Q: The target is a DUF4258 domain-containing protein from Alphaproteobacteria: MLFYSAHADAVIAARKIEKIWVEKTLAAPDWIEPDPADLTVSRAFKQIEDFGNRVLRVAYRPIGADILVITVFFDRGARR

The starting binder is a nanobody, numbered sequentially along its chain: EVQLVESGGGLVQPGGSLRLSCTASGMISNIVAMGWYRQAPGNQRELAATITSSGTAFYADSVKGRFTISRDKNTVYLQMNSLKPEDTAVYYCHLVLLGRRVRLERYWGQGTQVTVSS

Computed backbone of the complex, before any changes:
């Protein structure tokens, strides 16, 4: 199951990110990398065709069988 | 280890139908999504359809209304109707698992050829 931190909910609302884009990024990521600052966190990236092919970064942490979304934003510097 | 076994590809005339299947076996625990990517000659591999563990389906615009994805446990199916020559590609099963220690783990099948030609 997918859960959102209070911070993730706030940035999604403020930046008008659609949760369906976050779900798609986790279901079919273009690439994944560890968070260099926190080994319990990973980043999933996907180019969002519905929003100008911008790259969405989803920072997440597994919690048992569930996924906690920590933060989300469009990462203009993301490179594969 | 995780293994993906695909079947259902082949040669079909335009307007025809095919049904792909893919079964995941091995150490399968926390499936996040299963789906299909495709790669035509000279192109990048692209998402065709995927379905999440909660049952939410995503489709490429080029296949919406013609392809239907479904999942039963560790097996994903892609019903491909009204096939067009531009659907010709190698179709790869794709599995996203929630692995230990933070990572989504991605696995790929060997690919099955779909050819739509008169």
């Amino acid at each position: 199951m997918l859960f959102y931190s209070a911070h993730a909910d706030a940035v999604i609302a403020a930046r008008k990110i659609e949760k369906i884009w976050v779900e798609k990024t986790l279901a079919a990521p273009d690439w994944i990398e560890p968070d260099p600052a926190d080994l319990t966190v990973s980043r999933a990236f996907k180019q969002i065709e519905d929003f100008g092919n911008r790259v969405l970064r989803v920072a997440y942490r597994p919690i048992g069988a569930d996924i906690l979304v920590i933060t989300v934003f469009f990462d203009r510097g993301a490179r594969r | 280890e995780v293994q993906l076994v695909e079947s259902g590809g082949g040669l079909v005339q335009p307007g025809g139908s095919l049904r792909l299947s893919c079964t995941a076996s091995g150490m399968i625990s926390n499936i996040v999504a299963m789906g299909w990517y495709r790669q035509a000659p000279g192109n990048q591999r692209e998402l065709a359809a995927t379905i999440t563990s909660s049952g939410t389906a995503f489709y490429a615009d080029s296949v919406k209304g013609r392809f239907t994805i479904s999942r039963d446990k560790n097996t994903v199916y892609l019903q491909m109707n009204s096939l067009k020559p531009e659907d010709t590609a190698v179709y790869y099963c794709h599995l996203v698992l929630l692995g230990r220690r933070v990572r989504l783990e991605r696995y790929w099948g060997q690919g099955t050829q779909v050819t739509v030609s008169s």

A: Every structure and binding outcome here comes from computation, not experiment.

Q: The first round puts isoleucine in place of Leu98 and lysine in place of Arg106, both in the binder's CDR3. What happens?

A: Predicted binding is about the same, so the starting design remains the reference. Ile98 keeps leucine's contacts with target Pro62 and Ala65 but loses Ile67, which binder Val32 picks up. Lys106 copies arginine, hydrogen bonding to the backbone of target Pro29 and Asp30 while holding a positive charge near Arg80.

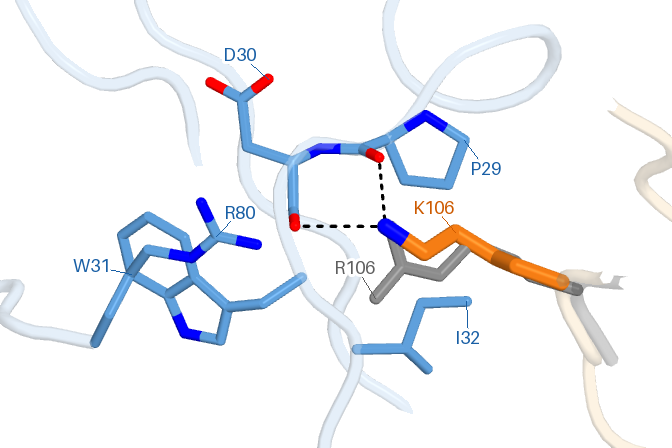
Lysine in place of Arg106 near target Pro29, Asp30 and Arg80, with the old side chain gray, the new one orange and target residues blue. Throughout, dashed lines are the polar contacts of just the one model drawn; some don't hold up in repeat predictions, and the text doesn't count them.

Q: What about tryptophan in place of Thr50 in CDR2, with methionine in place of Val102 and glutamine in place of Arg103 in CDR3?

A: The design ranks far lower, with no reliable binding pose. In the reference, Val102 rests on target Thr40, Val41 and Pro62, while Thr50 and Arg103 only graze the surface. Tryptophan may be too bulky beside target Ala27 and Ala28, but no change is isolated.

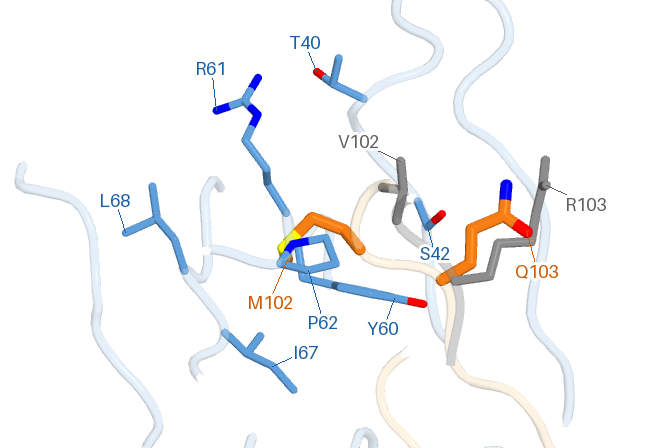
Methionine in place of Val102 and glutamine in place of Arg103, overlaid on the reference pose near target Ser42, Tyr60 and Pro62.

Q: And glycine in place of Ala33 in CDR1, aspartate in place of Leu98 and tyrosine in place of Arg106?

A: The predicted effect is strongly negative, and no convincing complex forms. Ala33 and Arg106 normally touch target Ala27 and Pro29, respectively. Aspartate is a plausible culprit, since it brings a charge to where leucine meets the nonpolar target residues Pro62, Ala65 and Ile67.

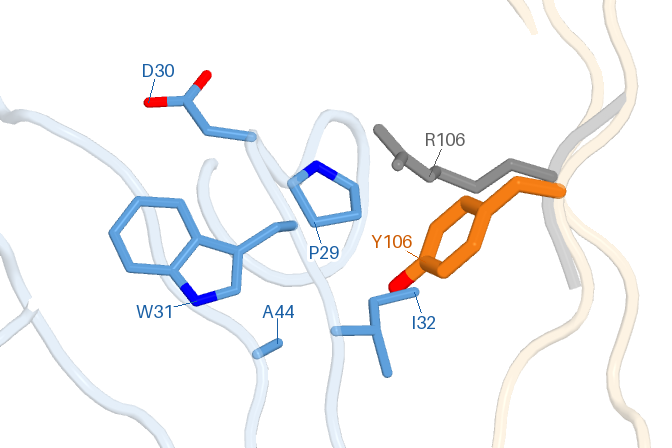
Tyrosine in place of Arg106, overlaid on the reference pose near target Pro29 and Ile32.

Q: Next come phenylalanine in place of Asn30 in CDR1, and leucine in place of Val96 and threonine in place of Leu104 in CDR3.

A: This is a much poorer predicted binder, without a settled pose. In the reference, Asn30 lies against target Ala65 and Val96 skims Ala27. Leu104 nestles among target Leu26, Ile32 and Tyr60, a hydrophobic patch that small, polar threonine would probably fill badly, though the other changes may contribute.

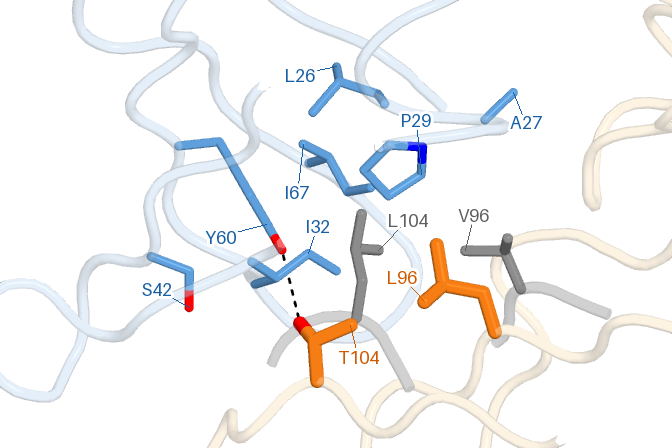
Threonine in place of Leu104 and leucine in place of Val96, near target Leu26, Ala27, Ile32 and Tyr60.

Q: How does phenylalanine in place of Leu104 fare alone?

A: Predicted binding is far weaker, and the pose becomes uncertain. Both residues are hydrophobic, so shape seems to matter. A rigid ring may not fit leucine's space, and could disturb this position's backbone hydrogen bond to target Tyr60.

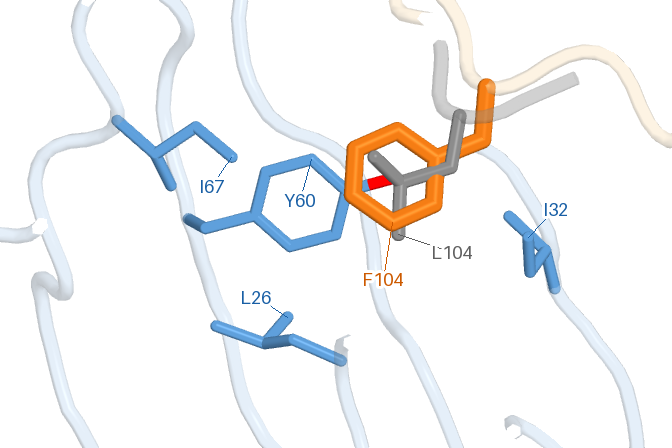
Phenylalanine in place of Leu104, near target Leu26, Ile32 and Tyr60.

Q: Suppose glycine in place of Thr50 accompanies phenylalanine in place of Leu104.

A: It ranks far below the reference, with no dependable pose. Removing threonine's light contact with target Ala27 and Ala28 offers no rescue. Phe104 alone is enough to give this result, so it says little about glycine.

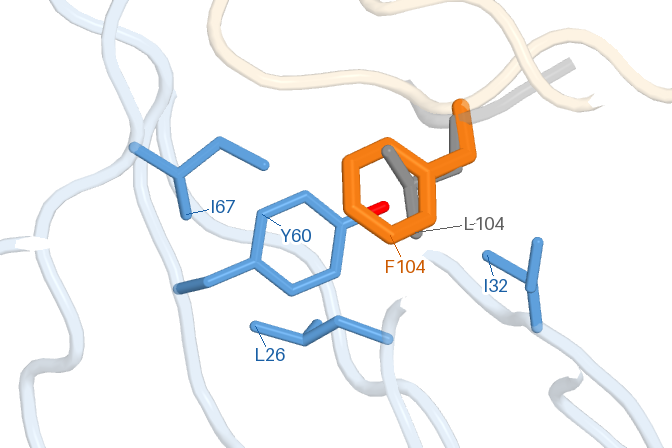
Phenylalanine in place of Leu104, overlaid on the reference pose near target Leu26, Ile32 and Tyr60.

Q: What follows from valine in place of Thr52 in CDR2 and isoleucine in place of Val102?

A: The pair is predicted to impair binding severely, leaving no clear pose. Thr52, which only brushes target Ala27, trades a hydroxyl for a methyl. Val102, beside target Pro62, gains one carbon. The contacts don't explain so large an effect.

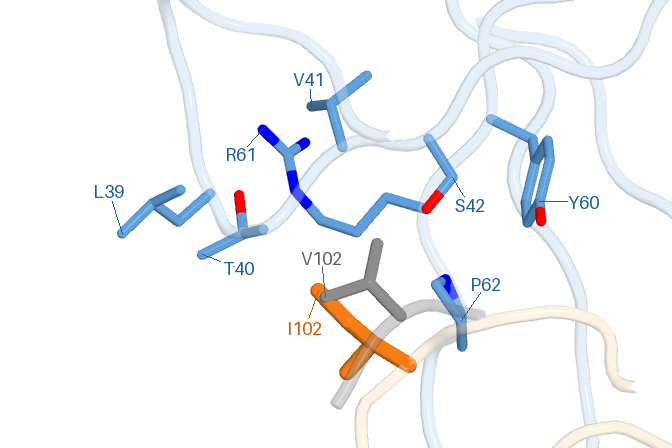
Isoleucine in place of Val102, near target Thr40, Ser42 and Pro62.

Q: And arginine in place of Val102?

A: Predicted binding is stronger, and this becomes the reference. Valine's contacts with target Thr40 and Val41 go, as does its backbone hydrogen bond to Ser42. Arginine still lies against target Pro62 and hydrogen bonds to its backbone. The new bond may help, or losing valine's branched shape may ease the loop.

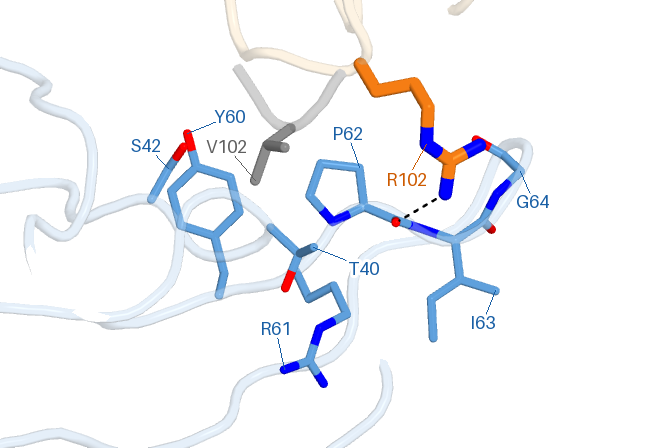
Arginine in place of Val102, near target Thr40, Ser42 and Pro62.

Q: Now glycine in place of Ala33, with glutamine in place of Arg106.

A: The predicted effect is positive, and both changes join the reference. Gln106 gives up arginine's hydrogen bonds but keeps contact with target Pro29, and no longer sets a positive charge near Arg80. Gly33 scarcely reaches target Ala27, yet binder Val32, Thr50 and Val96 gain contacts with target Leu26, Ala28 and Ala27, respectively. Less repulsion, a closer fit or both could be responsible.

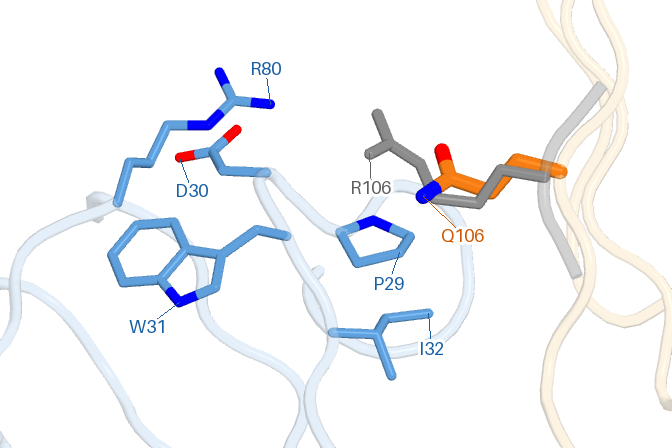
Glutamine in place of Arg106, near target Pro29, Asp30 and Arg80.

Q: What about lysine in place of Thr52 and tyrosine in place of Phe58, both in CDR2?

A: The design ranks lower and is set aside. Its pose shifts: position 52 leaves target Ala27, and lysine forms a salt bridge with Glu33 and a hydrogen bond to Arg79's backbone. Tyr58 finds no stable partner, whereas phenylalanine lies on the target helix at Ile20, Glu23 and Lys24. The new polar bonds apparently don't make up for the original fit.

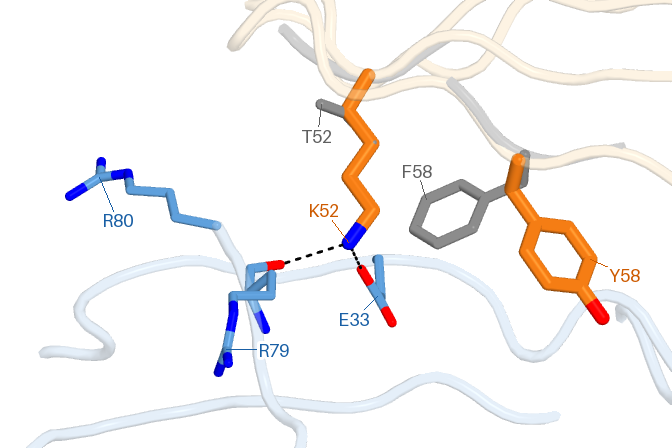
Lysine in place of Thr52 and tyrosine in place of Phe58, with the old binder overlaid on the new pose near target Glu33, Arg79 and Arg80.

Q: And serine in place of Thr52 on its own?

A: Predicted binding is much weaker. The nanobody docks differently, with serine just brushing target Pro34 where threonine rested on Ala27. Only a methyl group is lost, and the contacts don't reveal why that matters so much.

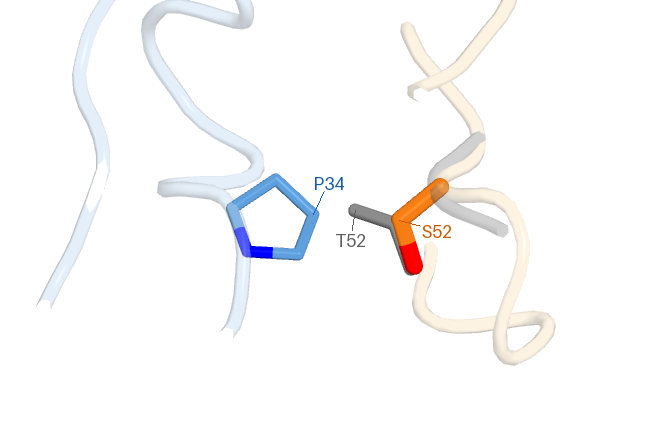
Serine in place of Thr52, with the old binder overlaid on the new pose near target Pro34.

Q: What does glycine in place of Arg102 do?

A: It gives a better predicted binder, which takes over as the reference. Arginine's hydrogen bond to target Pro62 disappears, and binder Leu98 loses its contacts with Pro62 and Ala65. However, binder Leu104 regains its backbone hydrogen bond to target Tyr60. Position 102 evidently needs no side chain, and glycine's flexibility may let CDR3 settle against that target strand.

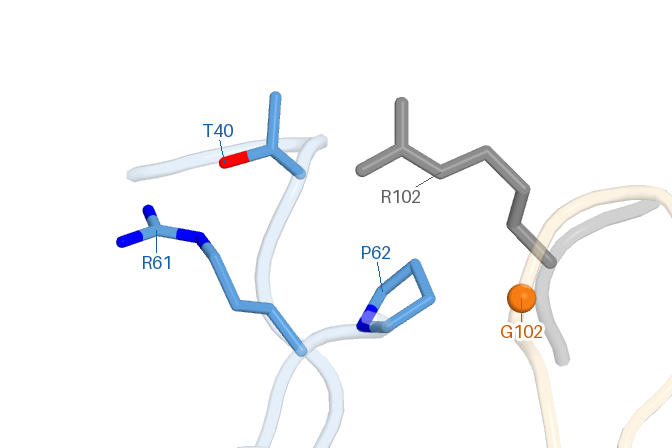
Glycine in place of Arg102, near target Thr40, Arg61 and Pro62.

Q: Next, tyrosine in place of Asn30 and serine in place of Phe58.

A: The predicted effect is sharply negative, with no trustworthy pose. Tyrosine removes the amide that, in the reference, hydrogen bonds to the backbone of target Ala65. Serine is too small to cover target Ile20, Glu23 and Lys24 as phenylalanine does. Either loss could be enough.

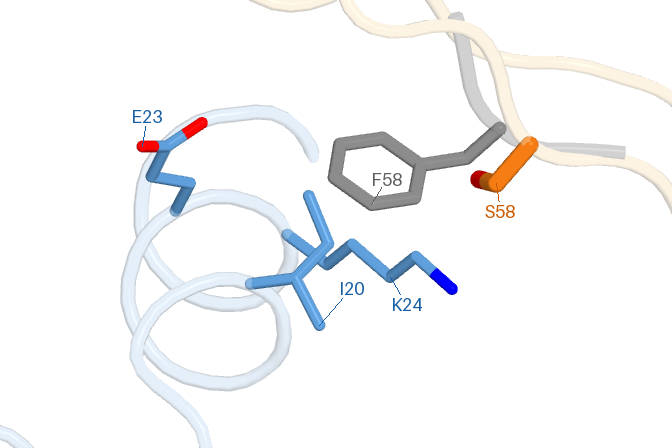
Serine in place of Phe58, near target Ile20, Glu23 and Lys24.

Q: How about alanine in place of Thr52, with two CDR3 changes, proline in place of Gly99 and proline in place of Arg103?

A: Together they are predicted to improve binding, and all three enter the reference. Each new residue touches the target only lightly: Ala52 at Glu23 and Ala27, like threonine; Pro99 at Gly64, where glycine had no steady partner; and Pro103 near Tyr60, like arginine. Elsewhere, binder Ser54 gains a hydrogen bond to target Glu23, and binder Leu98 recovers Pro62 and Ala65. The prolines may stiffen CDR3 in a useful shape, but the credit can't be divided.

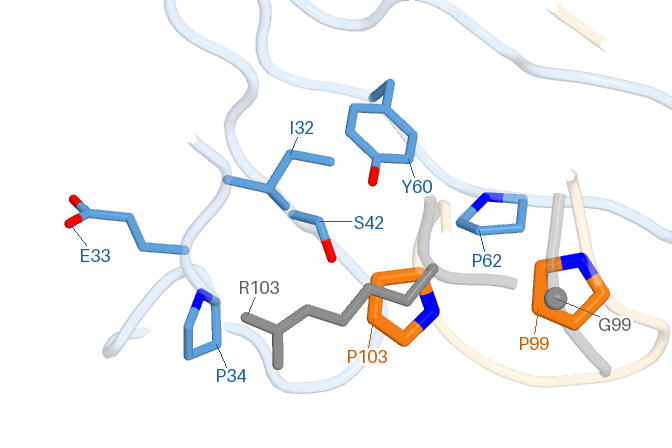
Proline in place of Arg103 and of Gly99, near target Ser42, Tyr60 and Pro62.

Q: And histidine in place of Gly33, with valine in place of Phe58?

A: That ranks far lower, and no credible pose emerges. Histidine adds a ring where glycine sits near target Ala27, which may cause crowding. Valine is hydrophobic but probably too short to reproduce phenylalanine's contact with the target helix.

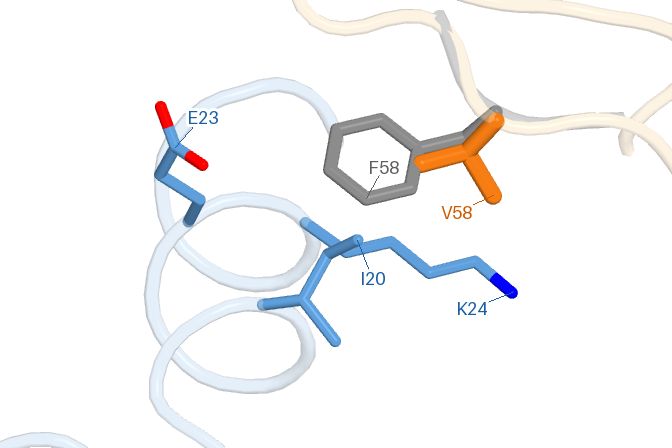
Valine in place of Phe58, overlaid on the reference pose near target Ile20, Glu23 and Lys24.

Q: What happens with only tyrosine in place of Phe58?

A: Predicted binding is far weaker, with no well-defined pose. A single added hydroxyl is enough. The ring lies against target Ile20 and probably the carbon stems of Glu23 and Lys24, where a polar tip may lack room or a partner.

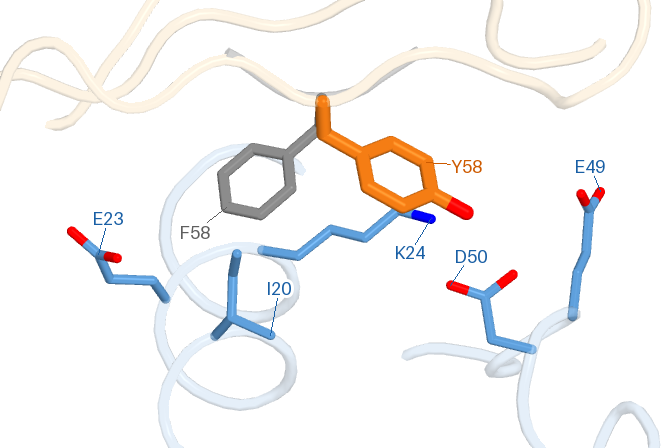
Tyrosine in place of Phe58, overlaid on the reference pose near target Ile20, Glu23 and Lys24.

Q: Consider valine in place of Thr50, phenylalanine in place of Val96 and threonine in place of Pro99.

A: The result is a much poorer predicted binder. Val50 adds target Ala27 to its Ala28 contact, Phe96 shifts from Ala27 to Ala28, Pro29 and Ile32, and Thr99 grazes Pro62 instead of Gly64. Binder Thr56 swaps packing on target Ile20 for a hydrogen bond to Glu23, while binder Leu104 loses Leu26 and Gln106 loses Pro29. The large ring may be wedging its neighbors away, though it isn't tested alone.

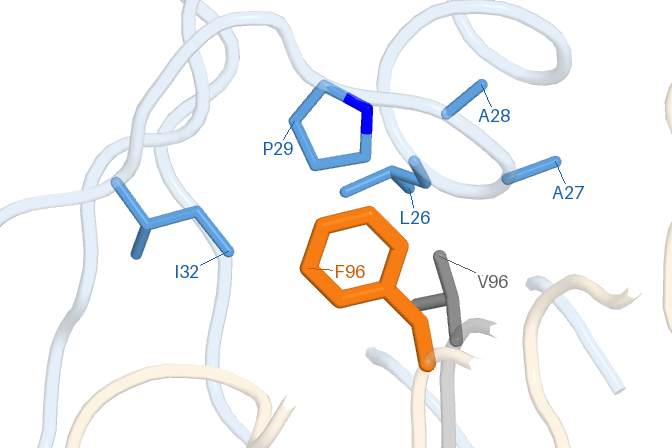
Phenylalanine in place of Val96, near target Ala27, Ala28, Pro29 and Ile32.

Q: What about glycine in place of Ser54, alanine in place of Thr56 and histidine in place of Phe58, all in CDR2?

A: They are predicted to impair binding greatly, and the pose is unresolved. All three alter contacts with the same target helix. Glycine removes the hydroxyl that bonds to Glu23, alanine offers less surface to Ile20, and histidine brings a smaller, more polar ring to Ile20, Glu23 and Lys24.

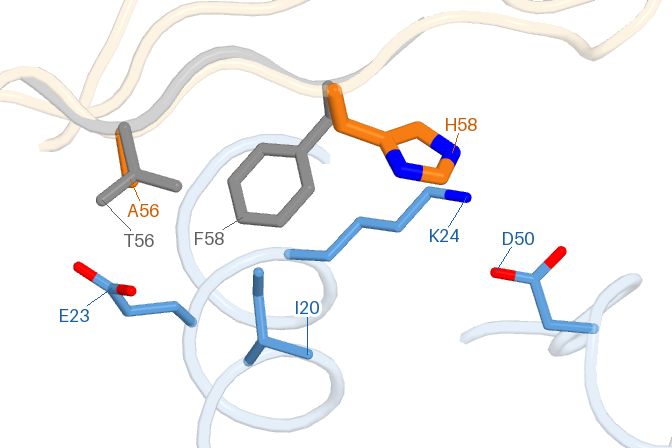
Histidine in place of Phe58 and alanine in place of Thr56, overlaid on the reference pose near target Ile20, Glu23 and Lys24.

Q: And phenylalanine in place of Asn30, tyrosine in place of Gly33 and methionine in place of Pro103?

A: The design ranks far lower, lacking a reliable pose. Two large rings arrive where small residues face target Ala65 and Ala27, and methionine removes proline's backbone constraint near target Tyr60. Crowding is plausible, but its source is uncertain.

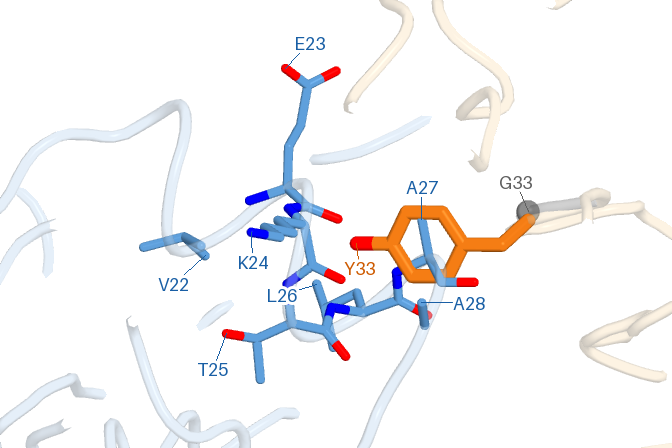
Tyrosine in place of Gly33, overlaid on the reference pose near target Glu23, Leu26 and Ala27.

Q: Which design is best overall?

A: The one carrying Gly33, Ala52, Pro99, Gly102, Pro103 and Gln106. It ranks far above the start, and its interface is predicted with confidence.

Its sequence is: EVQLVESGGGLVQPGGSLRLSCTASGMISNIVGMGWYRQAPGNQRELAATIASSGTAFYADSVKGRFTISRDKNTVYLQMNSLKPEDTAVYYCHLVLLPRRGPLEQYWGQGTQVTVSS

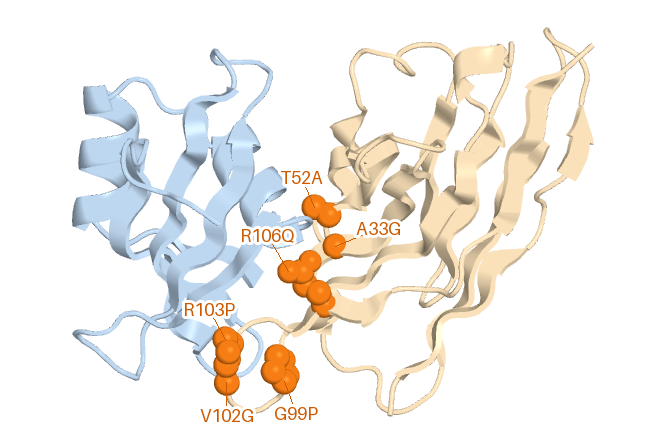
The final complex, with the target pale blue, the binder pale orange and side chains that differ from the start as orange spheres.

Q: What does this target want from a binder?

A: The predictions favor closely fitted hydrophobic side chains. Binder Phe58 covers target Ile20, Glu23 and Lys24, while binder Leu104 sits among target Leu26, Ile32 and Tyr60 and bonds to Tyr60 through its backbone. Even similar replacements are predicted to be costly at both. Binder position 98 suits leucine, or perhaps isoleucine, against target Pro62 and Ala65. In support, binder Val32 meets target Leu26 and Ile67, and binder Ser54 offers a hydroxyl to target Glu23.

Opposite target Ala27 and Ala28, the predictions favor compact residues at binder positions 33, 50, 52 and 96, although serine at 52 shows that small size isn't sufficient. In CDR3 they favor glycine at 102 and, as parts of combined changes, prolines at 99 and 103 and neutral glutamine at 106. Combined changes also suggest avoiding bulky rings at binder positions 30, 33, 50 and 96, a charge at 98, and new polar bonds that come at the expense of the hydrophobic fit.